Side-chain changes in a minibinder against an XRE family transcriptional regulator

The target is an XRE family transcriptional regulator, or possibly one domain of it. Its site is mostly helical, with hydrophobic patches and exposed backbone set among charged side chains.

Target sequence: METLRETGTESTAHADTVQKNVADIARFLQENFGQRLAAFVAGIEDPKQVGKWCSGQNSPRIDSELRLRAAYQVFRMIALAENPHTARAWMIGMNPQLEDDSPVQAIAEDRHKDVMAAARSYIKGDL

Starting sequence of the 84-residue binder: SYEEAKRFEEKILNELLRELGMTDEEFRNLSDEEKEELKRRAKEAGDDKSYNLVKDIQIFYELLPEFKVFYERLAREHAERGGR

Predicted structure:
């Protein structure tokens, strides 16, 4: 029966993520987290690949693209609910709902549904 | 916890500094202009690795105060809720 505040925020973040091409998402993540952490999220070892994604020179494989999109969507959810600084801090901090992994660690392990649930819980608890 | 999140950030930052060949103190002592010069010289030399290391280190130094503010707020909010 409760109307969740994160419903509108989540829908906005999802629509934005679906409409953005992967090069723009990679560039956004590189700008907010740096190339090394963006590579970590995508589950690759070579940070230079992120640069090639940003320029459009290469496209990520499906696993990496899904990780990038999940990270972008979750980032946008927290940033829209609060602000981008909180979103950056939340993404790399230890999260008890993720078995004490960070959201970036959980995304790198393809635990996208768990990360979405953690983001919803964070937004809900802030109400 | 804040200390665990801080260790994660510091681990990555220390790895970046080591790969660049600078200590935390050496990098912090660079002026903004000197940091831009490092990036410019790396780019001119085609040294994408060093260019991106400097950029990443600068971003991580921005993240540290954001973490502090975030966790100080969470601690305050926890005390307010836990006190009820």
């Amino acid at each position: 029966m409760e109307t969740l505040r994160e419903t509108g925020t989540e829908s906005t973040a999802h629509a934005d993520t679906v409409q953005k091409n992967v090069a723009d998402i990679a560039r956004f993540l590189q700008e907010n987290f740096g190339q090394r952490l963006a590579a970590f999220v995508a589950g690759i070892e070579d940070p230079k690949q992120v640069g090639k994604w940003c320029s459009g020179q290469n496209s990520p494989r499906i696993d990496s693209e899904l990780r990038l999109r999940a990270a972008y969507q979750v980032f946008r959810m927290i940033a829209l609910a609060e602000n981008p600084h909180t979103a950056r801090a939340w993404m790399i901090g230890m999260n008890p709902q993720l078995e004490d992994d960070s959201p970036v660690q959980a995304i790198a392990e393809d635990r996208h549904k768990d990360v979405m649930a953690a983001a919803r819980s964070y937004i809900k608890g802030d109400l | 916890s804040y200390e665990e999140a801080k260790r994660f950030e510091e681990k990555i930052l220390n790895e970046l500094l080591r790969e660049l060949g600078m200590t935390d103190e050496e990098f912090r002592n660079l002026s903004d202009e000197e940091k831009e010069e490092l990036k410019r010289r790396a780019k001119e030399a085609g040294d994408d690795k060093s260019y991106n290391l400097v950029k990443d280190i600068q971003i991580f130094y921005e993240l540290l105060p954001e973490f502090k503010v975030f966790y100080e707020r969470l601690a305050r909010e926890h005390a307010e809720r836990g006190g009820r």

The binder engages through helices 1 and 4, which reach from target Phe33 to Leu37, across Glu82 to Met94, and out to Tyr122. Each trial is compared with the parent sequence, the best design so far. All structures and effects on binding are computed, and none has been tested experimentally.

The first trial, Glu4Lys in helix 1, ranks better and becomes the parent sequence. Either side chain rests against target Met94, and binder Phe8 now reaches target Phe40. A positive charge probably suits the nearby target Asp100 and Asp101 better than a negative one.

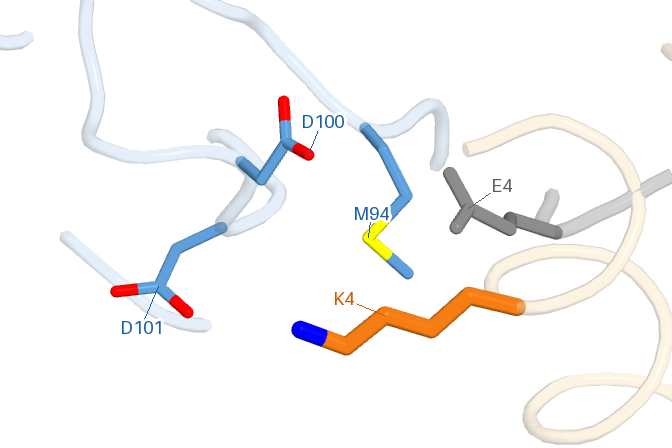
Glu4Lys near target Met94, Asp100 and Asp101, with the old side chain gray, the new one orange and target residues blue. The close-ups each come from a single predicted structure, whose polar contacts are dashed; the description keeps to bonds found in a majority of the models.

Glu66Asp, in helix 4, brings a large predicted loss. Like glutamate, aspartate packs against and hydrogen-bonds to target His85 and forms a salt bridge with Arg88. The contacts do not explain the loss, though the shorter side chain may reach these partners only under strain.

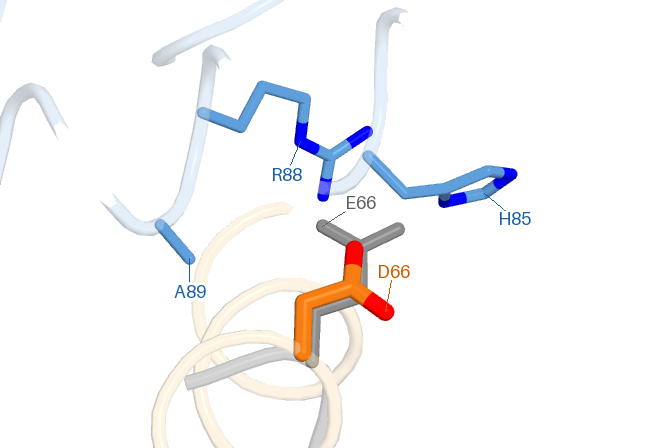
Glu66Asp beside target His85, Arg88 and Ala89.

Glu19Lys, in helix 1, ranks far worse. The glutamate forms a salt bridge with target Arg36, so repulsion between like charges is a plausible cause. The variant cannot be placed reliably on the target, leaving its contacts unknown.

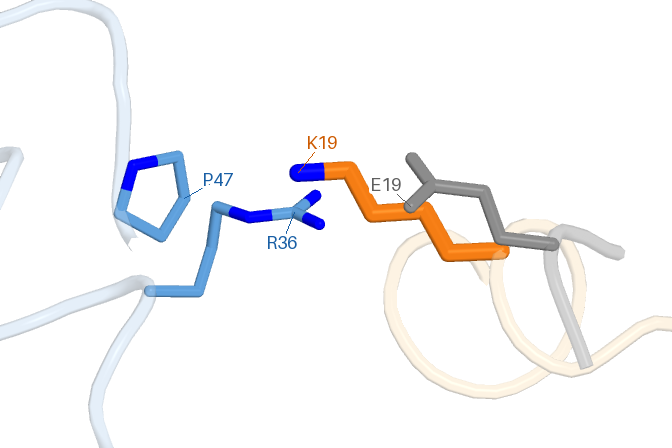
Glu19Lys laid onto the parent's pose, near target Arg36 and Pro47.

Glu9Leu, in helix 1, gives a large predicted gain and is carried forward. Both residues lie against target Ile92, but leucine presumably covers it without the cost of burying a charge. Binder Lys4 also gains a hydrogen bond to the backbone of target Asp100, while binder Ile12 and Glu66 pack against target Arg36 and Arg88, respectively.

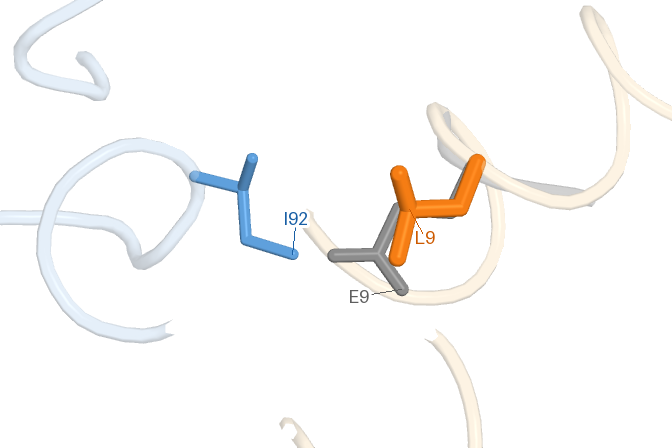
Glu9Leu beside target Ile92.

Phe67Trp, in helix 4, ranks worse. Both rings cover target Ala89, Ile92 and Gly93. Binder Leu63 gains contact with target Ile92, but binder Glu66 stops packing against target Arg88, suggesting that the larger ring disturbs its neighbors.

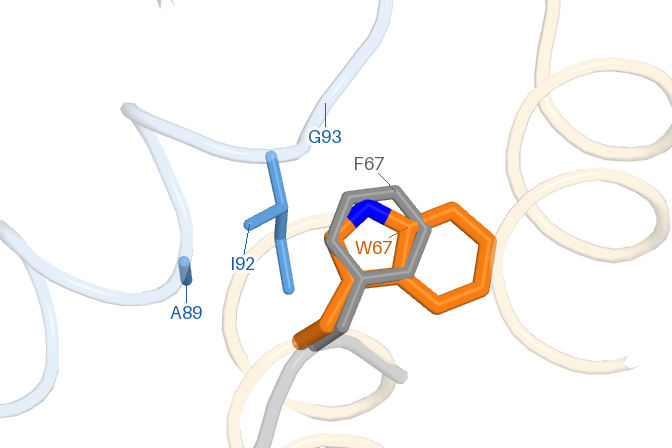
Phe67Trp with target Ala89, Ile92 and Gly93.

Together, Tyr51Val and Phe67Leu in helix 4 and Arg84Gln at the C terminus rank better, and all three enter the parent sequence. Leu67 only grazes the patch that phenylalanine covers, while binder Phe8 gains target Val104 and binder Leu63 gains target Ile92. Positions 51 and 84 make no lasting target contact before or after. Less bulk at 67 may let the helices settle, but no single change can be credited.

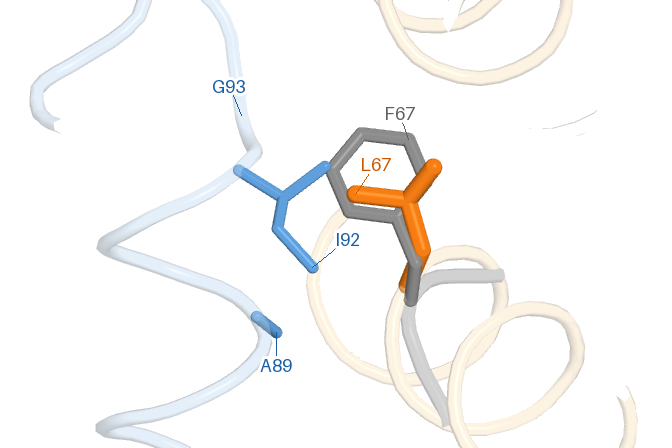
Phe67Leu with target Ala89, Ile92 and Gly93.

Leu63Glu, in helix 4, is a predicted loss. Leucine touches target Arg88 and Ile92, whereas glutamate leaves Ile92 and forms a salt bridge with Arg88. Binder Glu66 loses both its own bridge to that arginine and its hydrogen bond to target His85, so the new carboxylate seems to compete with an existing one.

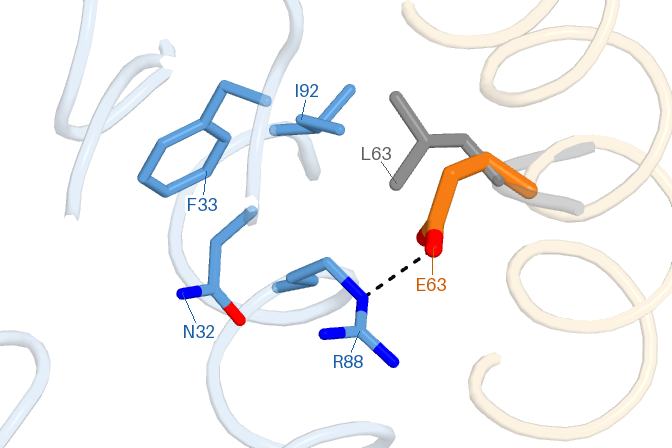
Leu63Glu among target Asn32, Phe33, Arg88 and Ile92.

Combining Lys4Arg and Arg18Glu in helix 1 with Ala79Glu in helix 4 leaves the ranking about level, and the parent sequence stays. Arginine reproduces what lysine does in this parent, packing against target Met94 and holding Asp100 by a backbone hydrogen bond and a salt bridge. Neither the old nor the new residues at 18 and 79 consistently touch the target.

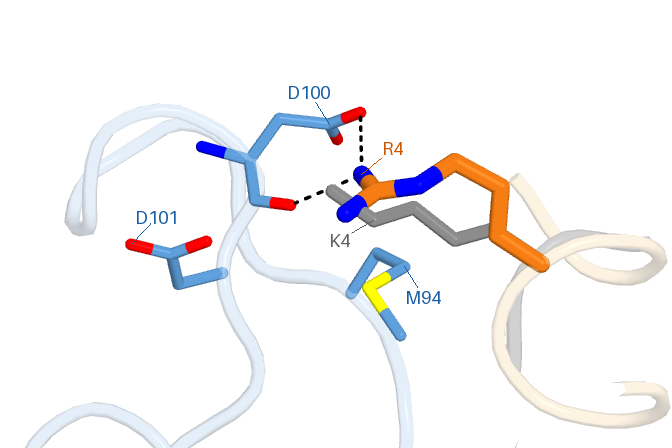
Lys4Arg near target Met94, Asp100 and Asp101.

With Asp56Tyr in helix 4, the design ranks far worse. Aspartate sits against target Gly34 and Gln35 and hydrogen-bonds to the backbone of Gln35 and Arg36, a natural role for a carboxylate at the start of a target helix. The variant adopts a different pose, with tyrosine against target Leu37, Phe40, Ser102, Val104 and Gln105, hydrogen-bonded to Ser102 and the Ile92 backbone. The ring probably cannot fit the original niche.

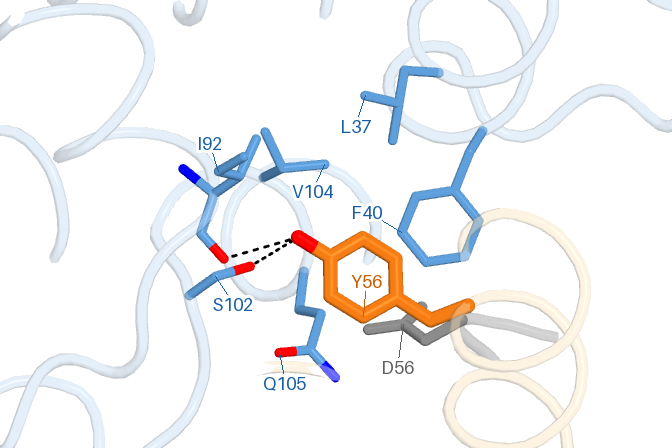
Asp56Tyr with the parent laid onto the variant's pose, among target Leu37, Phe40, Ile92, Ser102, Val104 and Gln105.

Ile12Leu, in helix 1, ranks about the same and is not kept. Isoleucine leans on target Arg36, while leucine merely brushes Arg36 and Leu37, and binder Phe8 loses target Val104. These contacts appear to tolerate some loosening.

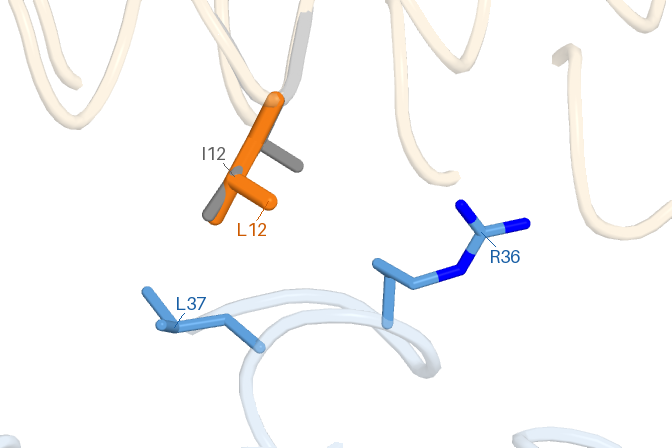
Ile12Leu beside target Arg36 and Leu37.

Ala5Ile, in helix 1, produces a predicted loss. Contact with target Met94 persists, but binder Lys4 loses its hydrogen bond and salt bridge to target Asp100, and binder Phe8 leaves target Val104. The branched side chain may wedge this end of the helix away.

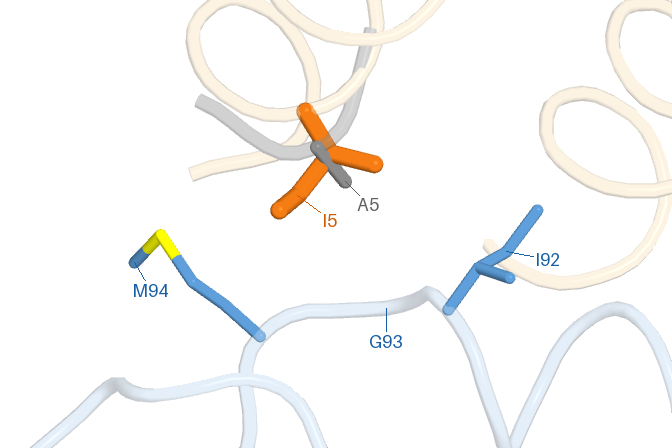
Ala5Ile near target Ile92, Gly93 and Met94.

Ser1Gly at the N terminus, Asn29Gly in helix 2 and Leu63Met together make little predicted difference and are not retained. Methionine keeps target Arg88 but trades Ile92 for Leu37, as binder Ala5 shifts from target Met94 to Ile92. Binder residue 1 still skims target Met94 but no longer Asp100, and residue 29 has no stable contact either way.

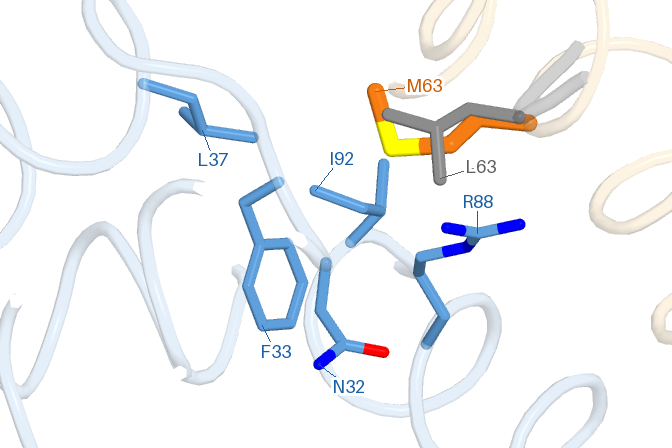
Leu63Met among target Phe33, Leu37, Arg88 and Ile92.

Arg81Ser, late in helix 4, ranks level with the parent sequence, which stands. Arginine's glancing contact with target Gly125 disappears with serine, and apparently contributes little.

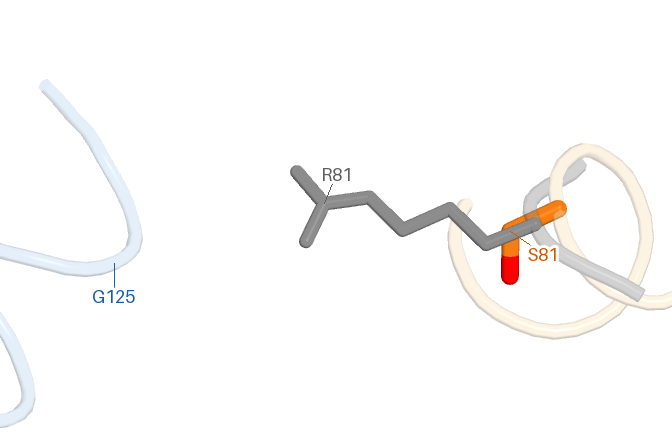
Arg81Ser near target Gly125.

Tyr71Lys, in helix 4, is roughly neutral and is not adopted. Lysine preserves tyrosine's packing against target Gly93 and its hydrogen bond to the Met94 backbone. Binder Leu67 gains target Ile92, while binder Lys4 loses its salt bridge to target Asp100 and binder Phe8 loses target Val104.

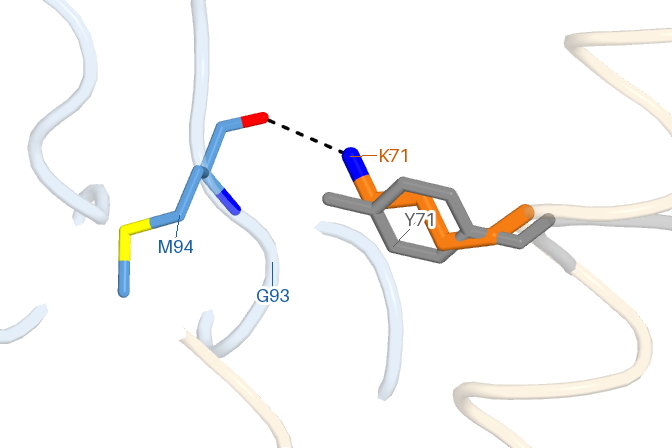
Tyr71Lys beside target Gly93 and Met94.

Tyr71Ser also ranks about the same, leaving the parent sequence in place. Serine gives up tyrosine's contacts, binder Lys4 and Phe8 suffer the same losses as in the preceding trial, and binder Arg81 gains a hydrogen bond to the backbone of target Gly125. The tyrosine looks dispensable despite its place in the interface.

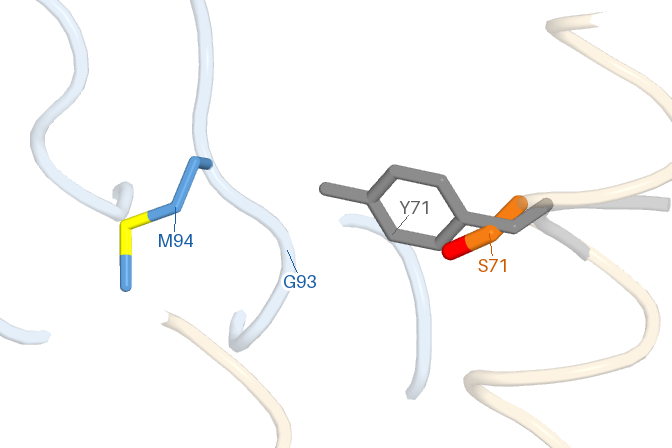
Tyr71Ser beside target Gly93 and Met94.

The combination of Glu19Gln, Asp56Glu and Glu66His causes a large predicted loss. Gln19 replaces the salt bridge to target Arg36 with a hydrogen bond, while Glu56 keeps aspartate's contacts and adds its own bridge to Arg36. His66 holds target His85 but loses the bridge to Arg88. Binder Asn52 gains a hydrogen bond to target Gln35, binder Leu67 gains target Ala89, and binder Phe8 loses target Val104. Losing the original charge pairs may be responsible, but the three effects cannot be separated.

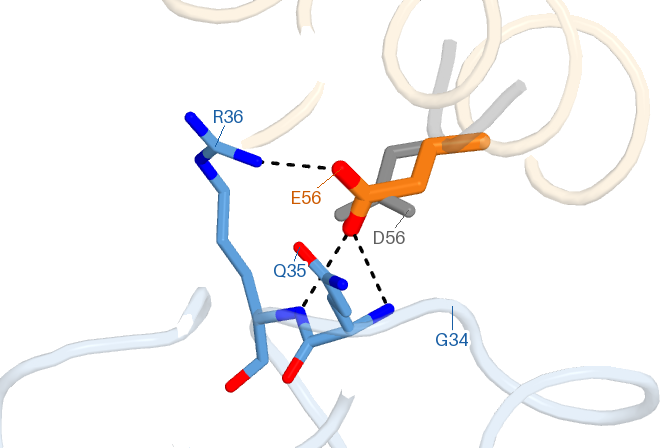
Asp56Glu with target Gly34, Gln35 and Arg36.

Lys4Arg, Tyr61Leu and Leu63Met together leave the ranking essentially unchanged and are not carried forward. Arg4 keeps lysine's contacts, and position 61 in helix 4 has no persistent partner either way. Met63 adds target Leu37 to Arg88 and Ile92, and binder Ala5 again moves from target Met94 to Ile92. An added contact need not bring a predicted gain.

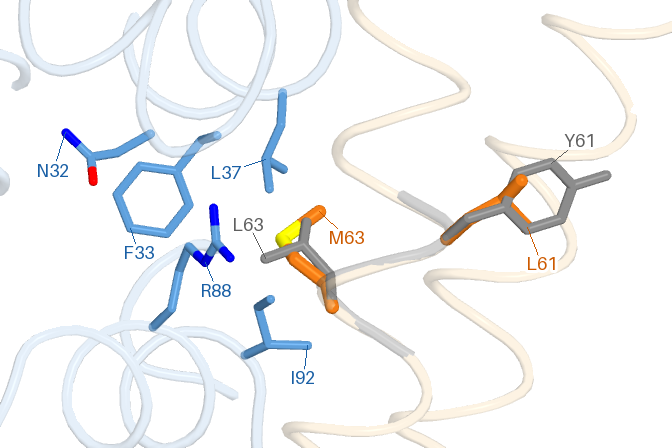
Leu63Met and Tyr61Leu, with target Phe33, Leu37, Arg88 and Ile92.

The best design overall carries Glu4Lys, Glu9Leu, Tyr51Val, Phe67Leu and Arg84Gln. It ranks far better than the start, and its interface is predicted with confidence.

Final sequence: SYEKAKRFLEKILNELLRELGMTDEEFRNLSDEEKEELKRRAKEAGDDKSVNLVKDIQIFYELLPELKVFYERLAREHAERGGQ

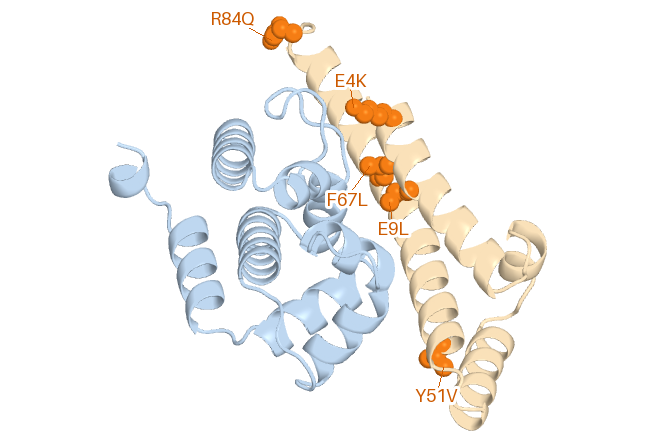
The final complex, with the target pale blue, the binder pale orange and side chains that differ from the start as orange spheres.

Against this target, the predictions favor a hydrophobic center bordered by precisely placed charges. Binder position 9 prefers leucine against target Ile92, and 63 suits leucine or methionine. Binder Phe8, Leu16, Ile59, Phe60 and Phe70 supply further packing, and Arg73 pairs with target Glu82, although no trial varies them. The favored polar residues are Glu19 for target Arg36, Asp56 for the backbone of target Gln35 and Arg36, Glu66 for target His85 and Arg88, and lysine or arginine at 4 for target Asp100. Binder positions 71 and 81 appear tolerant. The models argue against extra bulk at 5, 56 or 67, a carboxylate at 9 or 63, a positive charge at 19 and a shorter acid at 66.